# Mutating a minibinder against the glutaredoxin-like domain (DUF836) of Moraxella cuniculi

Target sequence: MSTILSPSTRLILAQLNTNKHLLSHAHPDGTQIIAEILACFTTTHAAKTWYLLGTDGCHLCQIATQTVNQALSIITNPPTLATLDLSDSSDLLLVDMLGSSIPILIANNRLLCYPFGLMDITQIINP

Starting binder sequence: QLSIAQEINQLLERFFYMKFGKANGKKAKKARRKLRRLRKRLLRILMLARWSGMSDEEIMAMVMEELEEAAEEEDFFDDDDDD

Every structure and binding outcome here is a computed prediction, with no measured affinity behind it.

## Trial 1: Arg39→Met and Leu48→Ile

Both mutations lie in the binder's second helix, where Arg39 has no lasting contact with the target and Leu48 rests against target Gly57. The modelled interface deteriorates, so the starting design remains the incumbent, the best design so far.

Met39 reaches target Leu92 and Ile48 still meets Gly57, but binder Trp51 loses target Ile102. Isoleucine branches close to the backbone and may fit less well here, although either mutation could be responsible.

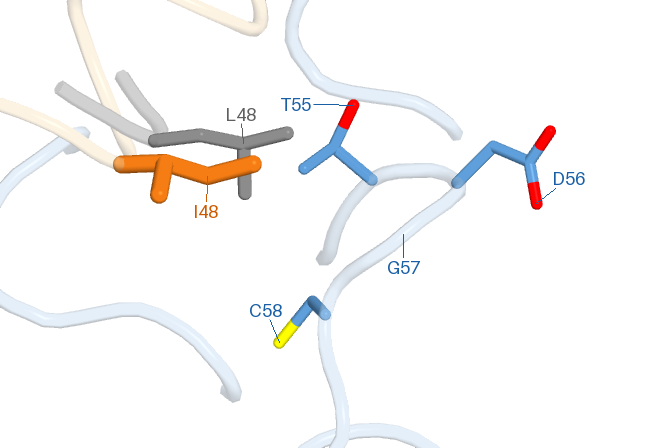
Leu48→Ile beside target Thr55, Asp56, Gly57 and Cys58, with the old side chain gray, the new one orange and target residues blue. Dashes in these pictures mark polar contacts in a single prediction; the discussion ignores those that don't recur across predictions.

## Trial 2: Ser3→Ala and Leu48→Met

Ser3, in the loop before the binder's first helix, touches and hydrogen-bonds to target Asp96, while Leu48 contacts target Gly57. By the model, binding is about as likely as before, and the incumbent stays.

Ala3 has no hydroxyl to offer, but the backbone of binder Ile4 and Gln6 now bonds to Asp96, perhaps compensating. Flexible Met48 extends to target Cys58, while binder Lys40 loses its packing against target Asp88.

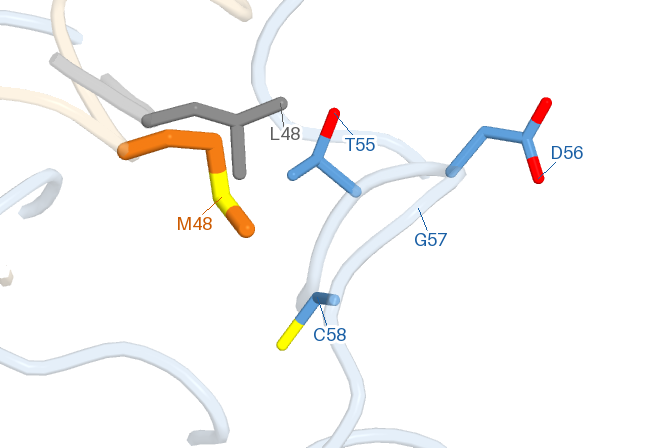
Leu48→Met with target Thr55, Asp56, Gly57 and Cys58.

## Trial 3: Ile4→Trp and Leu48→Gly

Ile4, in the first helix, only grazes target Asp96, whereas Leu48 lies against target Gly57. The variant is far less likely to bind, by the model, and is discarded.

No reliable placement on the target emerges. Glycine removes a packing side chain and tends to destabilize helices, and tryptophan adds bulk at the interface's edge. Either could do the damage.

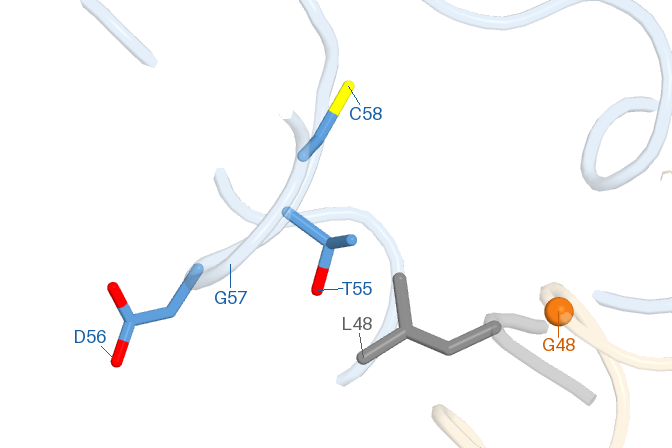
Leu48→Gly near target Thr55, Asp56, Gly57 and Cys58.

## Trial 4: Lys30→Arg, Arg44→Lys and Glu65→Ala

Arg44, in the second helix, lies against target Thr55 and Asp56 and forms a salt bridge with Asp85. Lys30 in the same helix and Glu65 in the third have no persistent target contacts. The modelled interface deteriorates, and the incumbent holds.

Lys44 pairs with both Asp56 and Asp85 and touches target Ser87, but leaves Thr55. Binder Ala5 loses target Val95, and the other mutated positions still engage nothing. These contacts do not clearly explain the decline, but they show that an added salt bridge guarantees no gain.

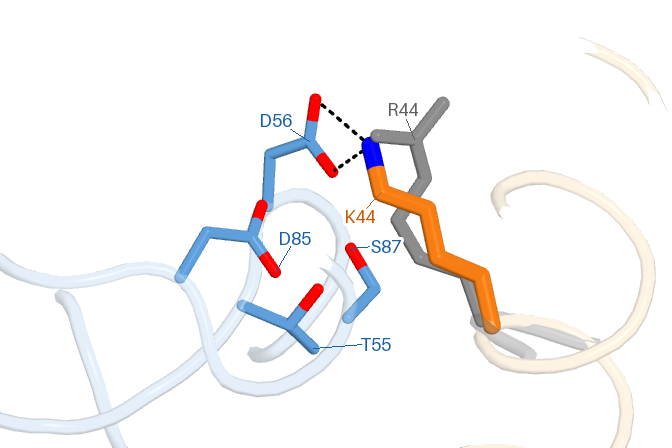
Arg44→Lys among target Thr55, Asp56, Asp85 and Ser87.

## Trial 5: Arg44→His and Met47→Leu

Arg44 supplies a salt bridge to target Asp85, and Met47, a helical turn away, sits among target Thr55, Leu86, Ser87, Val95 and Gly99. The modelled interface is essentially unchanged in quality, so neither mutation is kept.

His44 gives up the salt bridge and bonds to the backbone of target Asp56. Leu47 retains all of methionine's partners except Gly99. Binder Lys40 picks up Asp85 and Ser87, and binder Arg39 reaches the target's Ser89 backbone, which may offset the losses.

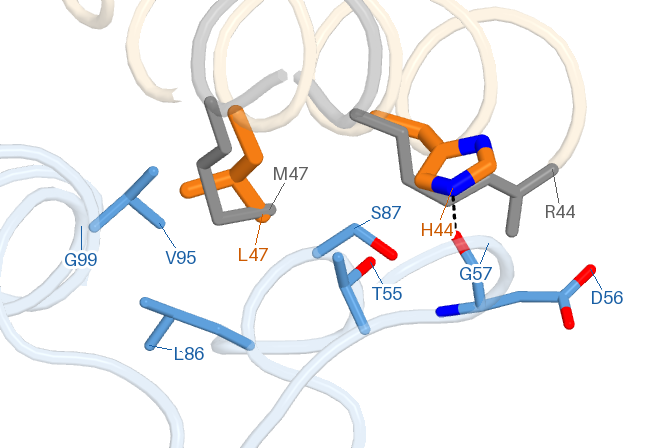
Met47→Leu and Arg44→His with target Thr55, Asp56, Gly57, Leu86, Ser87, Val95 and Gly99.

## Trial 6: Ile4→His and Lys40→Gln

Ile4 brushes target Asp96. Lys40, in the second helix, lies against target Ser87 and Asp88 and forms a salt bridge with the latter. The model finds this variant less likely to bind, and the incumbent is retained.

His4 remains peripheral. Gln40 hydrogen-bonds to Ser87 and Asp88, while binder Trp51 loses target Cys58. A neutral amide is probably a poor substitute for a positive charge beside these acidic residues.

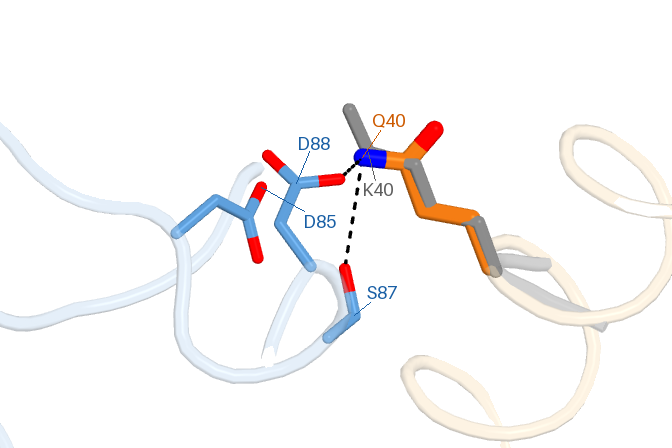
Lys40→Gln facing target Asp85, Ser87 and Asp88.

## Trial 7: Ile4→Asp and Ala5→Phe

In the first helix, Ile4 skims target Asp96, while Ala5 touches target Val95 and bonds to Asp96 through its backbone. The modelled interface deteriorates sharply, and both mutations are dropped.

The binder has no dependable docked position. Asp4 may repel Asp96, and a phenyl ring may not fit where alanine approached so closely.

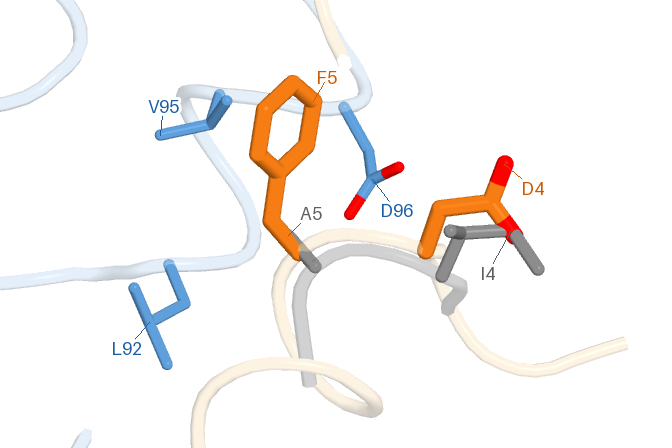
Ala5→Phe and Ile4→Asp, overlaid on the incumbent's pose, with target Leu92, Val95 and Asp96.

## Trial 8: Ala5→Gly and Arg39→Gly

Ala5 contacts target Val95 and Asp96, whereas Arg39 has no regular partner on the target. Binding becomes much less likely, by the model, leaving the incumbent in place.

The prediction cannot settle on a complex. With a glycine in each, both contacting helices may be less stable, and position 5 also loses its packing methyl group.

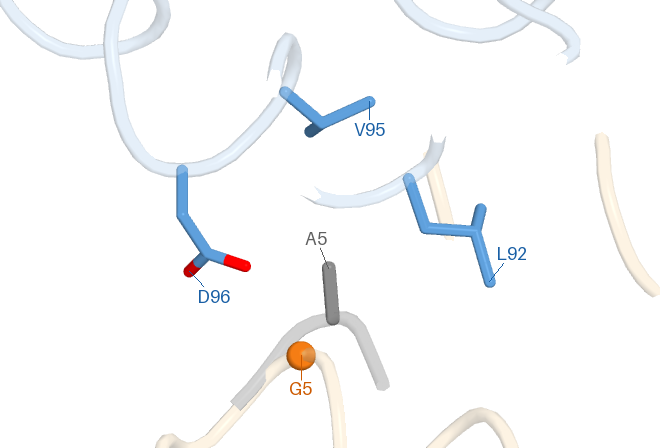
Ala5→Gly, overlaid on the incumbent's pose, with target Leu92, Val95 and Asp96.

## Trial 9: Lys40→Asn and Met47→Trp

Lys40 pairs with target Asp88, and Met47 fills the space bordered by target Thr55, Leu86, Ser87, Val95 and Gly99. The modelled interface deteriorates severely, so the pair is rejected.

There is no trustworthy pose to inspect. Asparagine is short and uncharged, and tryptophan's rigid rings may overfill the space at position 47, but the two effects cannot be separated.

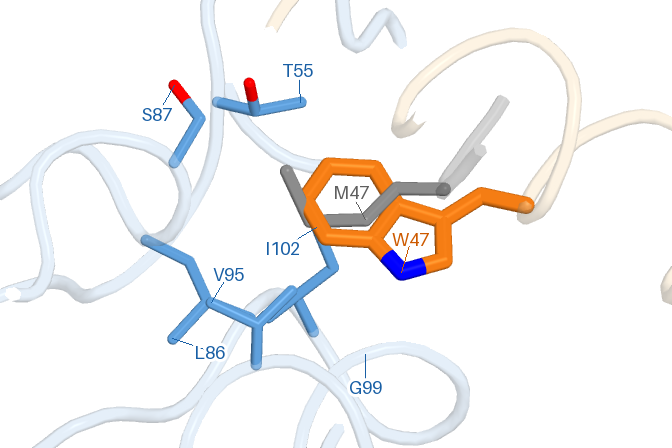
Met47→Trp amid target Thr55, Leu86, Ser87, Val95, Gly99 and Ile102.

## Trial 10: Ile4→Leu and Leu46→Gln

Ile4 makes only glancing contact with target Asp96, as Leu46 in the second helix does with target Val95 and Asp96. The variant is neither clearly more nor less likely to bind, by the model, and the incumbent stands.

Leu4 stays marginal, while Gln46 hydrogen-bonds to Asp96. Binder Ser3, Ala5 and Arg50 already engage that aspartate, so another partner may add little.

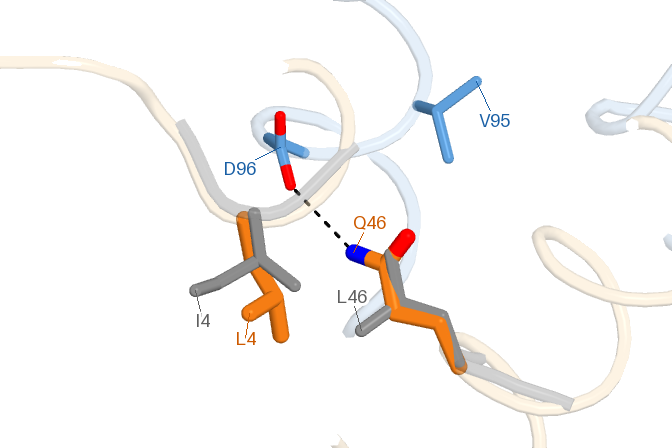
Leu46→Gln and Ile4→Leu beside target Val95 and Asp96.

## Trial 11: Gln6→Ile and Lys40→Leu

Gln6, in the first helix, lightly touches target Leu92 and Asp96, and Lys40 holds its salt bridge to target Asp88. By the model, the variant is far less likely to bind, and it is set aside.

No convincing complex forms in the prediction. Leucine cannot pair with an aspartate, which makes the lost charge a plausible cause, though Ile6 may contribute.

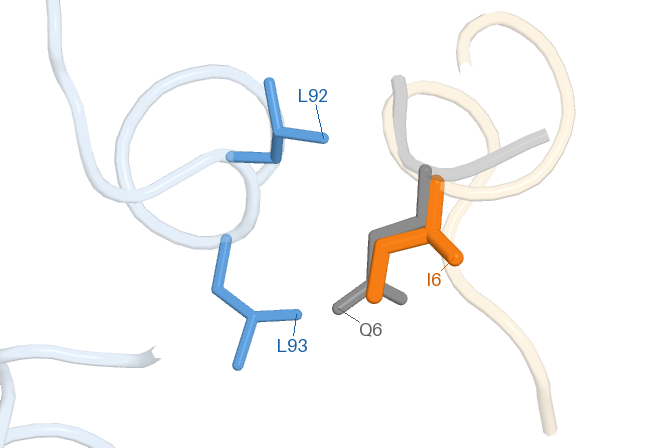
Gln6→Ile near target Leu92 and Leu93.

## Trial 12: Lys40→Gln and Leu43→Phe

Lys40 and Leu43, on successive turns of the second helix, both touch target Ser87, and Lys40 also pairs with target Asp88. A steep deterioration of the modelled interface follows, and the incumbent survives.

The binder's placement becomes uncertain. Gln40 still allowed a defined complex in trial 6, so the larger decline suggests that Phe43 crowds the surface around Ser87, at least in this combination.

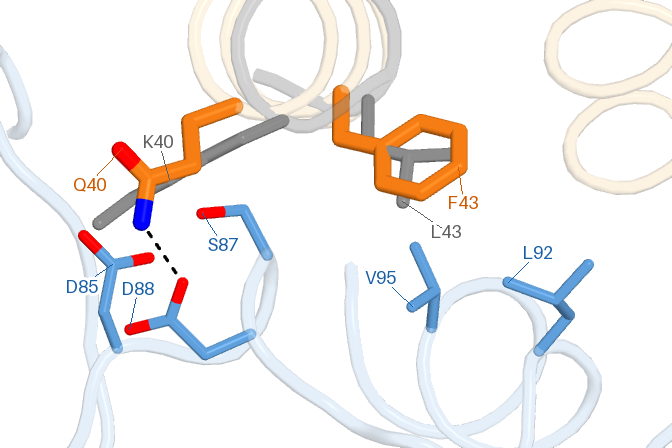
Lys40→Gln and Leu43→Phe with target Asp85, Ser87, Asp88, Leu92 and Val95.

## Trial 13: Lys27→Glu and Met47→Ile

Lys27, in the second helix, has no sustained target contact, while Met47 meets target Thr55, Leu86, Ser87, Val95 and Gly99. The modelled interface improves, and this variant becomes the incumbent.

Glu27 engages nothing, and Ile47 keeps Leu86, Ser87 and Val95. Binder Lys40 gains a salt bridge to target Asp85, Leu43 reaches target Leu92, and Arg39 bonds to the target's Ser89 backbone. Some packing by binder Ala5, Arg44 and Trp51 is lost. Compact isoleucine may let the helix seat better, but similar shifts brought no gain in trial 5, and Glu27 may also matter.

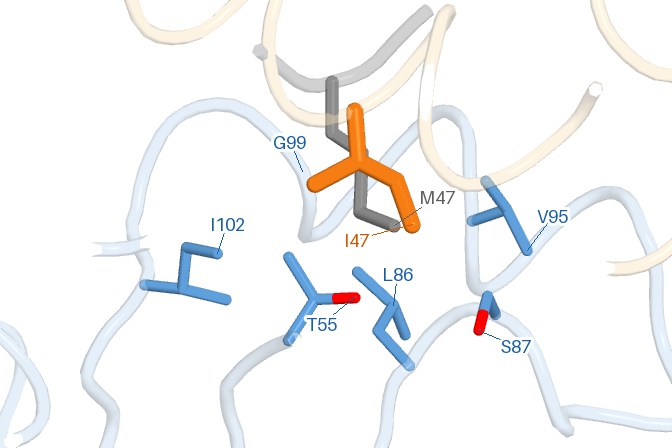
Met47→Ile amid target Thr55, Leu86, Ser87, Val95, Gly99 and Ile102.

## Trial 14: Asn9→Met, Leu43→Met and Leu48→Tyr

Asn9, in the first helix, touches target Leu92. In the new incumbent, Leu43 contacts target Ser87, Leu92 and Val95, and Leu48 covers target Thr55, Gly57 and Cys58. The model rates the variant less likely to bind, so none of these mutations is carried forward.

Both methionines preserve their predecessors' contacts. Tyr48 keeps Thr55 and bonds to the target's Asp56 backbone but leaves Gly57 and Cys58, and binder Trp51 loses a hydrogen bond to the target's Ile102 backbone. The aromatic ring may suit this loop less well than leucine does.

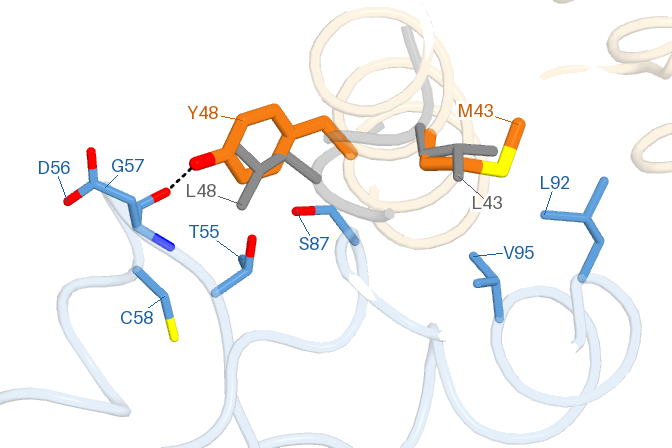
Leu48→Tyr and Leu43→Met with target Thr55, Asp56, Gly57, Cys58, Ser87, Leu92 and Val95.

## Trial 15: Gln6→Thr and Lys40→Val

Gln6 sits at the fringe of target Leu92, Leu93 and Asp96, while Lys40 now bridges target Asp85 and Asp88. The modelled interface deteriorates drastically, and the incumbent is kept.

No credible binding geometry remains. Valine cannot form these salt bridges, and both new residues are relatively poor helix formers. Every variant lacking Lys40 has fared worse, which points to its charge, although each carried another mutation.

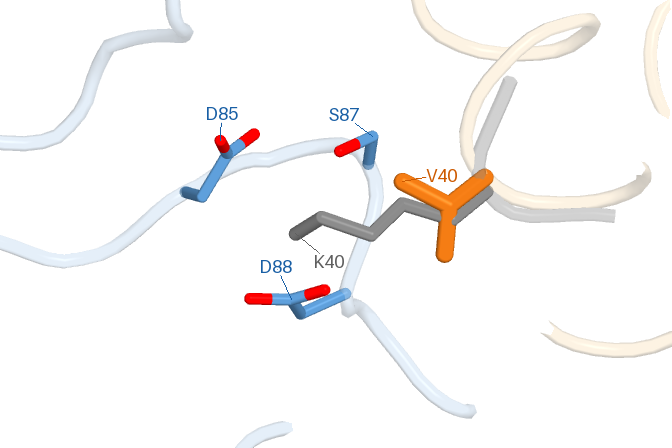
Lys40→Val facing target Asp85, Ser87 and Asp88.

## Trial 16: Ser3→Thr and Asn9→Met

Ser3 touches and hydrogen-bonds to target Asp96, and Asn9 lies against target Leu92. This variant is more likely to bind, by the model, and takes over as the incumbent.

Thr3 keeps the hydroxyl bond while adding a methyl group, and Met9 offers Leu92 a nonpolar partner. Binder Ile47 also gains contact with target Thr55. Better packing is a reasonable inference, but neither mutation can take sole credit, and Met9 also appeared in the poorer variant of trial 14.

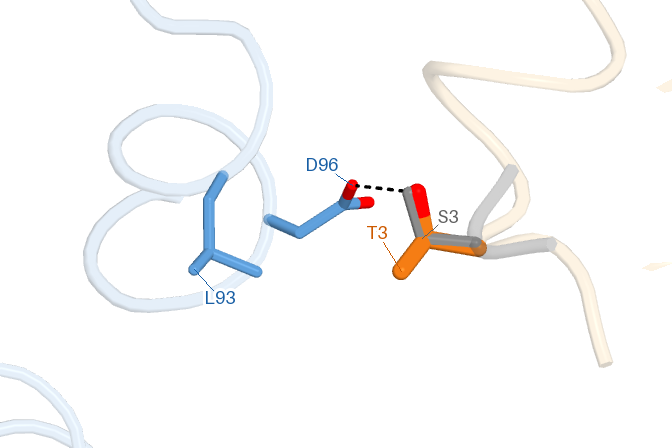
Ser3→Thr beside target Leu93 and Asp96.

## Trial 17: Lys29→Arg and Phe77→Leu

Neither Lys29, in the second helix, nor Phe77, in the binder's tail, has a stable target contact. The modelled interface is no better and no worse, and the incumbent continues.

The new residues make no lasting contacts either, as might be expected of conservative changes outside the interface.

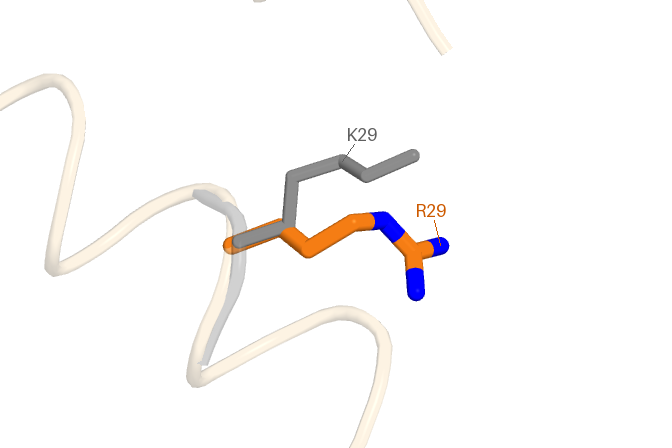
Lys29→Arg, with no target residue near enough to be drawn.

## Trial 18: Ile4→Leu, Ala5→Ser and Trp51→Met

Ile4 grazes target Asp96, and Ala5 bonds to it through the backbone. Trp51, in the second helix, lies against target Cys58, Leu60 and Ser100 and hydrogen-bonds to the Ile102 backbone. The modelled interface improves, and all three mutations enter the incumbent.

Leu4 stays peripheral. Ser5 keeps the backbone bond, adds hydrogen bonds to Asp96 and the target's Leu92 backbone, and touches Leu92. Met51 nestles against Cys58 and Ile102. Serine's small, polar side chain and methionine's flexibility may both help, though neither is tested alone.

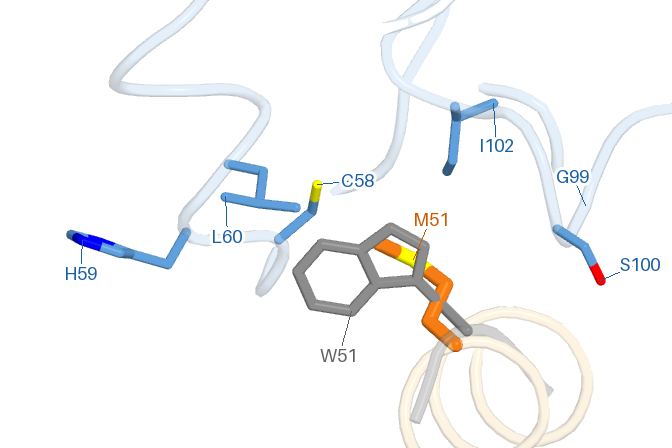
Trp51→Met among target Cys58, His59, Leu60, Gly99, Ser100 and Ile102.

## The resulting design

The variant from trial 18 is the best overall. It carries Ser3→Thr, Ile4→Leu, Ala5→Ser, Asn9→Met, Lys27→Glu, Met47→Ile and Trp51→Met. By the model, it is far more likely to bind than the starting design, and its interface is predicted with confidence.

Final binder sequence: QLTLSQEIMQLLERFFYMKFGKANGKEAKKARRKLRRLRKRLLRILILARMSGMSDEEIMAMVMEELEEAAEEEDFFDDDDDD

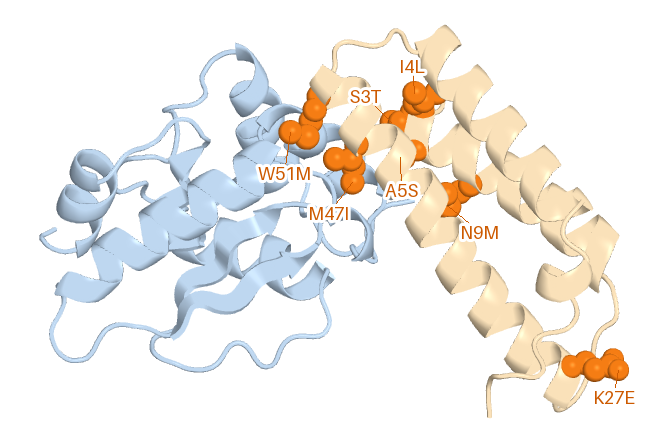
The whole final complex, with the target pale blue, the binder pale orange and side chains that differ from the start as orange spheres.

## What this target wants from a binder

The predictions favor positive charges facing the target's aspartates: binder Lys40 at Asp85 and Asp88, Arg44 at Asp85, and Arg50 at Asp96. Lys40 looks especially hard to replace. Target Asp96 also suits small hydroxyl side chains at binder positions 3 and 5.

Elsewhere, the favored side chains are nonpolar and of moderate size. Binder Met9 and Leu43 cover target Leu92, Ile47 meets Leu86, Ser87 and Val95, Leu48 lies along Thr55, Gly57 and Cys58, and Met51 reaches Cys58 and Ile102.

The predictions disfavor neutral replacements for Lys40, glycine in the contacting helices, and aromatic rings at binder positions 4, 5, 43, 47 and 48. Because the mutations came in combinations, these preferences remain inferences.